Engineer: The target is an Enterobacterales MAE-28990/MAE-18760-like HEPN domain-containing protein, or one domain of it: MAQNDTSLIVPPPSSPRREDELYLSDPDAYIFKVKTWHQSNFDSVAKALDEARKQLSNVIAKTEDTTLELTFTRLYSMLMGIWIESRIHVLLYENGAFTEPERAIVYNNNSLEDKWKAALTIAVKKSVQLPLHMDLTEDNCDFSIYNIYIKISDWISEYFSKTITYRNKIAHGQWIHPFTSTRDDWQSSTYFKISADITEDFLIRYENLLSINERKKLLSAICTAINNLAVQRRRDYKAQEFNEHYRIISSHIRNLRDLDYRDYKNNARASFLAQQNRN

The starting minibinder is: MKEFDPALFPASMIEYANLLHFHAILKENDSEDGEELRPKLYKAFEKFFRRFYRNFLGDDSDDVNLDFL

Computed backbone of the complex, before any changes:
Amino acid sequence: MAQNDTSLIVPPPSSPRREDELYLSDPDAYIFKVKTWHQSNFDSVAKALDEARKQLSNVIAKTEDTTLELTFTRLYSMLMGIWIESRIHVLLYENGAFTEPERAIVYNNNSLEDKWKAALTIAVKKSVQLPLHMDLTEDNCDFSIYNIYIKISDWISEYFSKTITYRNKIAHGQWIHPFTSTRDDWQSSTYFKISADITEDFLIRYENLLSINERKKLLSAICTAINNLAVQRRRDYKAQEFNEHYRIISSHIRNLRDLDYRDYKNNARASFLAQQNRN
Amino acid sequence: MKEFDPALFPASMIEYANLLHFHAILKENDSEDGEELRPKLYKAFEKFFRRFYRNFLGDDSDDVNLDFL
């Protein structure tokens, strides 16, 4: 009995994917489902981030265990990096904000940092009615719109590039000695670059409960600005609205620069001990 | 030969209002980033007034007084 093997059946080349067929049959329904799934994923991550914040707060107040504080700081920092990634998907699918081609431009960027910058750039171009293929310049925008755009773009790099990088180190188990990676394949020991400056000291200075909390507020304010620019349908979007976004965003930058984590920890510990004495 | 063009006046007033609004924000928000932007803003005021004087007063002078800021 010669049985033809089922392993000889090869699907035809260029067969449409199931998702392509569903999309073509009703694109708006498909996009709405994708939006809904992005929102569900983000809500789950946001809840986990809030619980990690509570646990780190409890460790700080209820113990003097710096090893445990550092462990929960790493977990909180990793979830913040995941939150940043999940947040941009929600932003790109907000009603009336970005079109399918505009989302494709954002997603064509290799890094999450560049995806955020691209979303900002597209939103600003839309608000000033500049074609997407043209560059923003001092000559084709109001003074404040252009300069605020540059500042926010630079702040995205300054305040989120390291958080995203550190998320990747933690996710790969590089908790004590994070390596500087140069390739994804890691087929030689020389691809594991030794960097002594990415250690516990980096976390204490750059990533802690307060700094992560404030960077979350900062990105939320940037998201609000991008969304308002992207959904702007009015004939004459006013530079004054973007100036007000700058006021809010710059206040979060100032708060970040003025944080006193040692003072916070001392006060949290004192408050907990005071509660213990009352009970 | 530069006569007043009233069709340009409303856009000029919007531009001026936007510069004044951002000036007020930078003046209120005394930050390091605001310090970097202030010289650029004063240059933007100079460019605006040179254009305004040229377009509406027929004055091509390079001298612009910003003392009122």

Where does it sit?

Analyst: These structures and binding labels rest on computed predictions, with nothing measured. Two binder helices cover a mostly helical site, with F22 against the target's F143, S144, I148, N243 and Y246, and charged pairs nearby. Below, residues numbered above 100 are the target's; the rest are the binder's. Each mutant is compared with the parent, the best design so far.

Engineer: What does L19V+N29G+G34Q do?

Analyst: L19 in helix 1 rests on F143, loop residue N29 hydrogen-bonds to S250 and R254, and G34 in helix 2 grazes Y246. The mutant is predicted to diminish binding sharply, and cannot be placed reliably. Shortening the leucine, removing the amide or crowding position 34 could each be responsible.

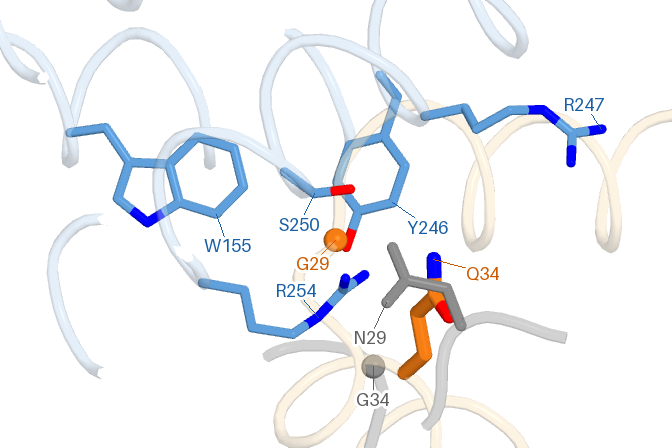
N29G and G34Q overlaid on the parent's pose near Y246, S250 and R254, with old side chains gray, new ones orange and target residues blue. Here and below, any dashes link polar atoms that lie close in one sampled model; the text follows the consensus of the predictions, so the two can differ.

Engineer: And H21D+D62E?

Analyst: H21 in helix 1 lies against Q240, N243 and E244, hydrogen-bonding to the last two; D62 has no lasting contact. Predicted binding diminishes. D21 keeps Q240 and N243 but loses E244, plausibly through charge repulsion, and the L26 and N29 contacts go too.

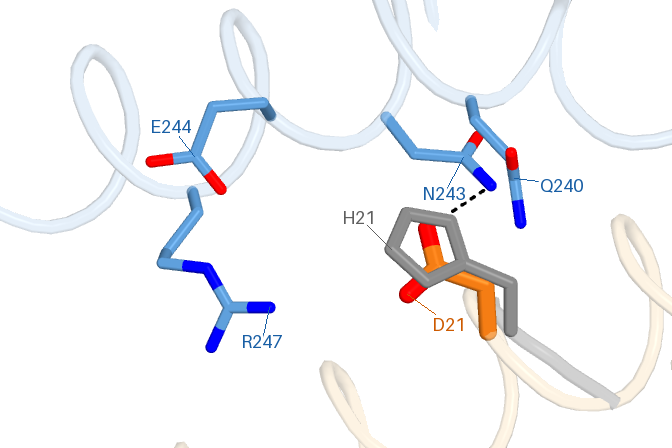
H21D beside Q240, N243 and E244.

Engineer: What about F22M+E28Y+K40L?

Analyst: F22 occupies that central patch, E28 forms a salt bridge with R247, and K40 leans on F143. Together the edits are predicted to diminish binding. L40 still meets F143, but M22 misses S144, Y28 makes no lasting contact, and N29's hydrogen bonds vanish. Losing the ring or the charge pair may contribute.

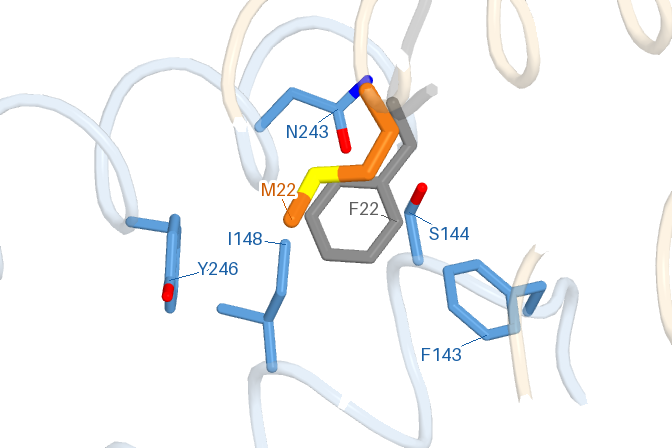
F22M among F143, S144, I148, N243 and Y246.

Engineer: How does L19I+L26Q fare?

Analyst: These helix 1 leucines touch F143 and Y246, respectively. Expected binding diminishes greatly, with no dependable placement. Isoleucine branches near the backbone and glutamine is polar, so either might spoil the fit against those rings.

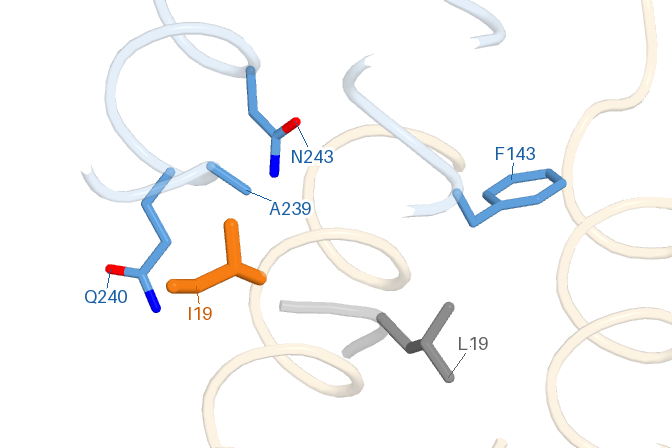
L19I overlaid on the parent's pose near F143 and N243.

Engineer: What happens with L37A?

Analyst: L37 in helix 2 sits against N147. This edit alone is predicted to diminish binding severely, leaving the pose uncertain. Alanine probably leaves a gap where leucine supports the interface or the binder's own fold.

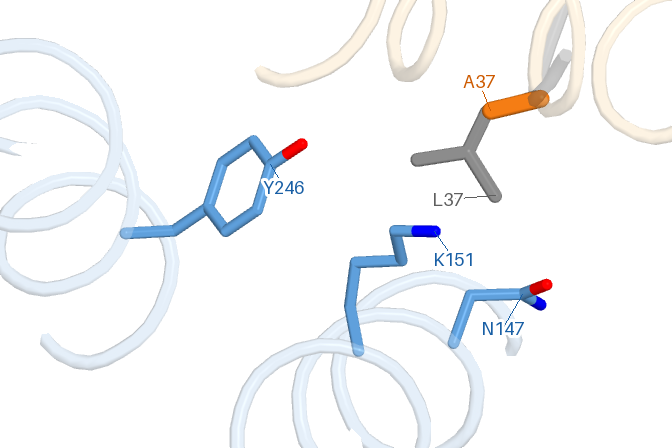
L37A near N147, K151 and Y246.

Engineer: And L41F?

Analyst: L41, a turn further along, touches F143. The prediction is diminished binding. F41 still meets F143, but L19 loses that ring, L26 loses Y246 and E28 loses R247. The added bulk may displace helix 1.

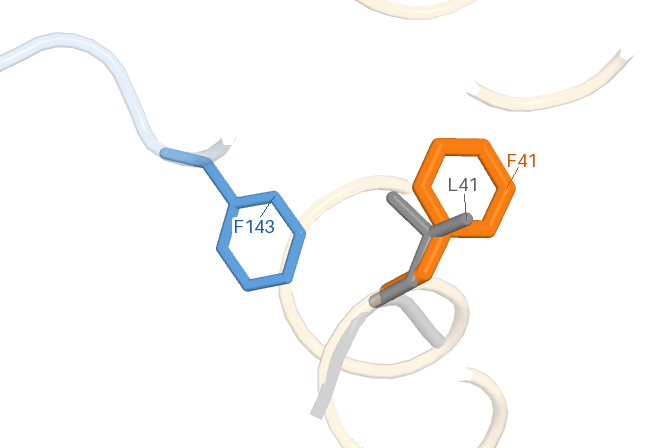
L41F beside F143.

Engineer: What does D33L do?

Analyst: D33, early in helix 2, lies against K151 and W155 and forms salt bridges with K151 and R257. Leucine is predicted to diminish binding. It settles against S250, I253 and R257, but nonpolar contact apparently cannot replace an acid between two positive charges.

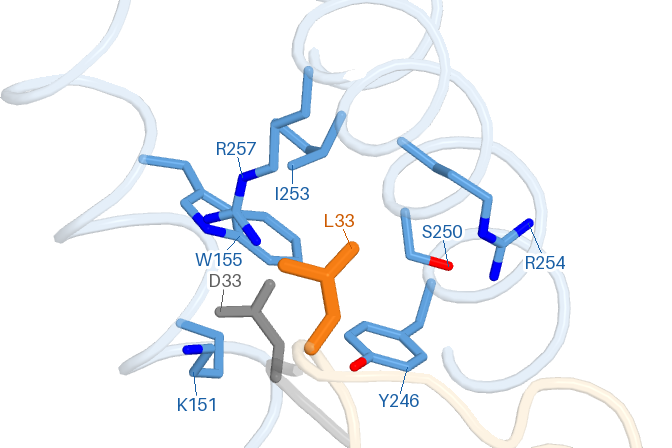
D33L among K151, W155, I253 and R257.

Engineer: What about A17S+N55E?

Analyst: A17 in helix 1 just brushes Q240, while N55 in helix 2 has no lasting contact. The pair is predicted to boost binding and becomes the parent. S17's hydroxyl hydrogen-bonds to Q240, a plausible reason, though E55 could help without touching the target.

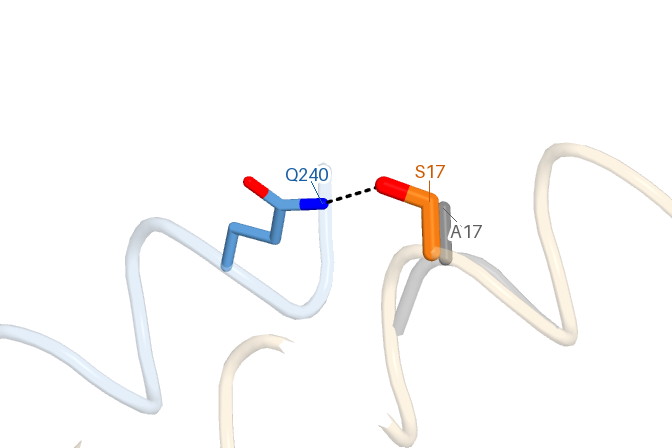
A17S beside Q240.

Engineer: How does L41Y fare?

Analyst: It replaces the leucine against F143, and modelled binding diminishes steeply. Y41 still touches F143, so the contacts don't explain the drop. Both aromatics tried here lose, which suggests limited room.

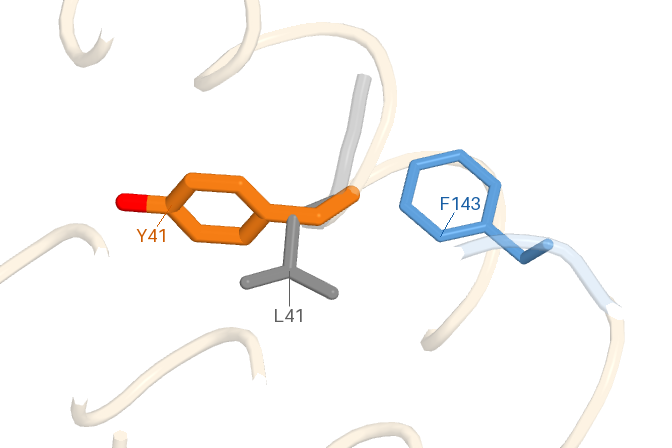
L41Y beside F143.

Engineer: And L19V+N29D+E32W?

Analyst: L19 touches F143, N29 bonds to S250 and R254, and E32 in helix 2 has no steady partner. This mutant is predicted to diminish binding greatly and has no reliable pose. Every mutant changing L19 fares this way, which makes it a suspect, but it never changes alone.

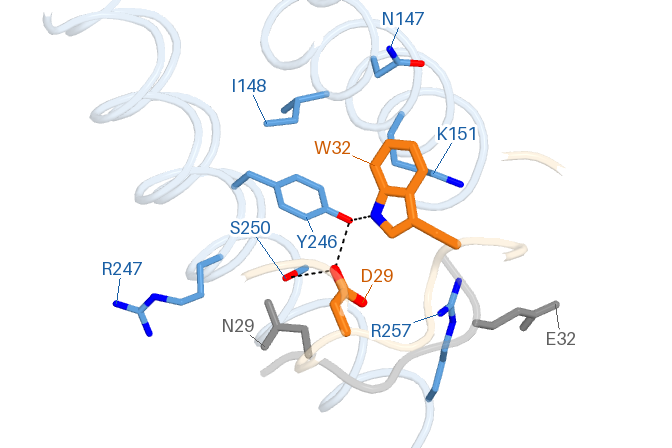
N29D and E32W near K151, Y246, S250 and R257.

Engineer: What happens with P10E+E46K+Y53R?

Analyst: P10 in helix 1 and E46 and Y53 in helix 2 make no lasting target contact. A boost in binding is predicted, so all three carry forward. The new residues stay off the target too, leaving the gain unexplained by contacts. Replacing proline might steady the helix.

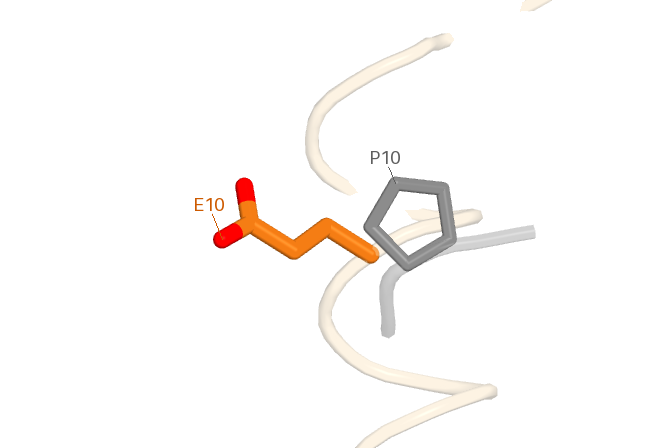
P10E, with no target residue close enough to draw.

Engineer: What about S17L+D33W?

Analyst: S17 bonds to Q240, and D33 pairs with K151 and R257. Predicted binding diminishes heavily. L17 loses touch with the target, W33 rests on N147, K151 and Y246 without salt bridges, and N18 loses its hydrogen bonds. Stripping polar anchors from both ends of the site probably outweighs the ring's packing.

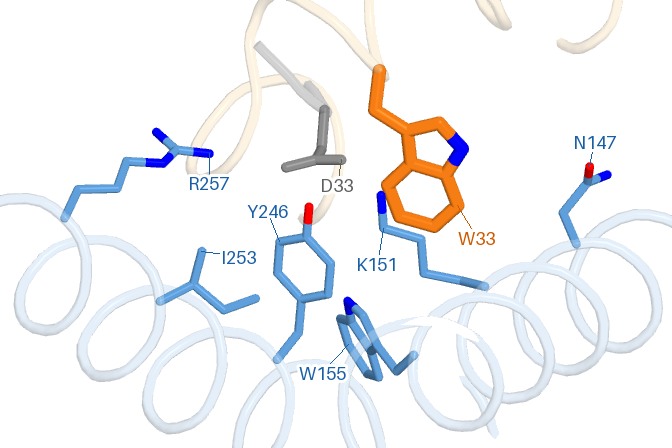
D33W among N147, K151, Y246 and R257.

Engineer: And E32H+L37V?

Analyst: In this parent, E32 skims R257 and L37 touches N147 and Y246. The edits are predicted to diminish binding. H32 has no steady partner, and V37 keeps N147 but trades Y246 for F143. As with alanine, a shorter side chain may fill this space poorly.

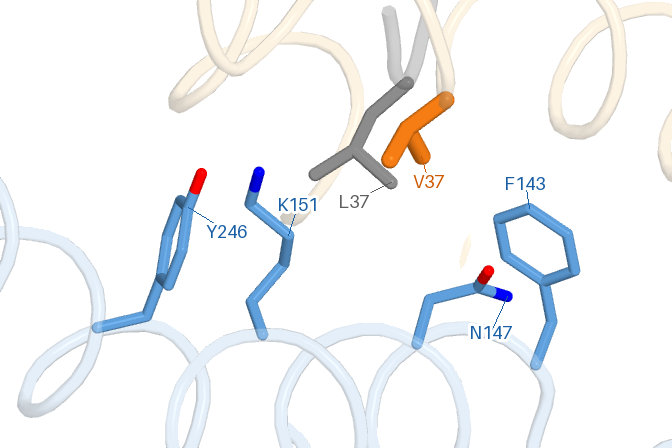
L37V near F143, N147 and Y246.

Engineer: What does N18A+L26F do?

Analyst: N18 in helix 1 hydrogen-bonds to D142 and Q240 and touches A239; L26 meets Y246. Computed binding diminishes by a wide margin. A18 offers only a backbone hydrogen bond to N243, F26 loses Y246, and H21 loses E244. The missing amide, the larger ring or both may unseat the helix.

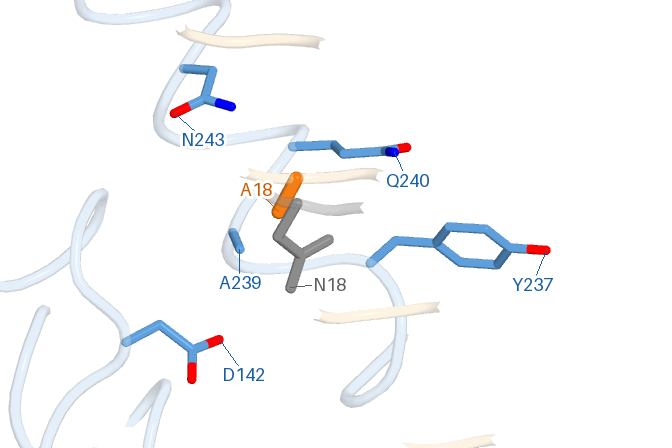
N18A near D142, A239, Q240 and N243.

Engineer: How does N29D fare alone?

Analyst: The loop asparagine bonds to S250 and R254. Aspartate is predicted to boost binding and is kept. It forms a salt bridge with R254 and a hydrogen bond to Y246, while E32 pairs with R257. Negative charge seems to suit these arginines, so the earlier loss with N29D likely comes from L19V or E32W.

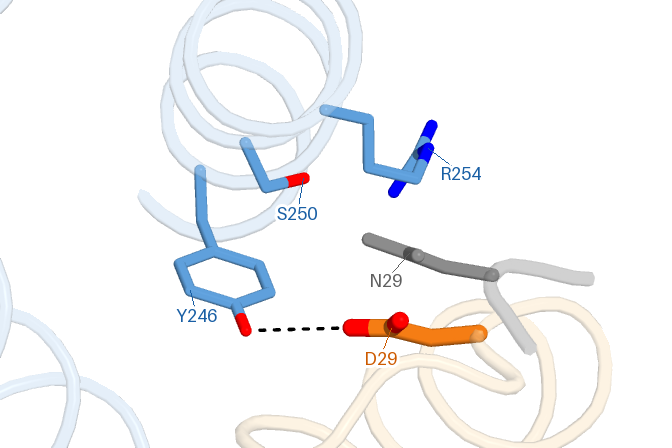
N29D beside Y246, S250 and R254.

Engineer: Which design is best overall?

Analyst: P10E+A17S+N29D+E46K+Y53R+N55E has a confidently modelled interface and is predicted to bind far better than the start: MKEFDPALFEASMIEYSNLLHFHAILKEDDSEDGEELRPKLYKAFKKFFRRFRREFLGDDSDDVNLDFL

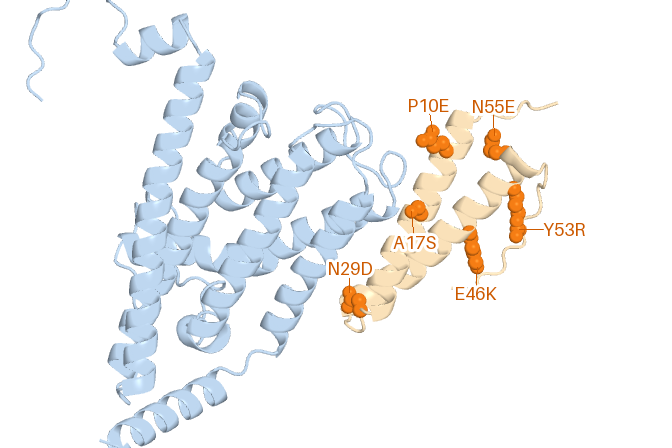
The final complex, with the target pale blue, the binder pale orange and changed side chains as orange spheres.

Engineer: So what does this target want from a binder?

Analyst: The predictions favor a snug nonpolar center around F143 and Y246, formed by F22 and I25 with leucines at 19, 37 and 41. At one end they favor hydrogen-bonding side chains: S17, N18 and H21, facing D142, Q240, N243 and E244. At the other they favor acids, with D29, E32, D33 and E36 meeting K151, R254 and R257.

They disfavor shrinking L37, aromatics at 41 and hydrophobic replacements for D33. Changing N18, L19, F22 or L26, or putting an acid at 21, also looks risky, though that evidence comes only from combined edits.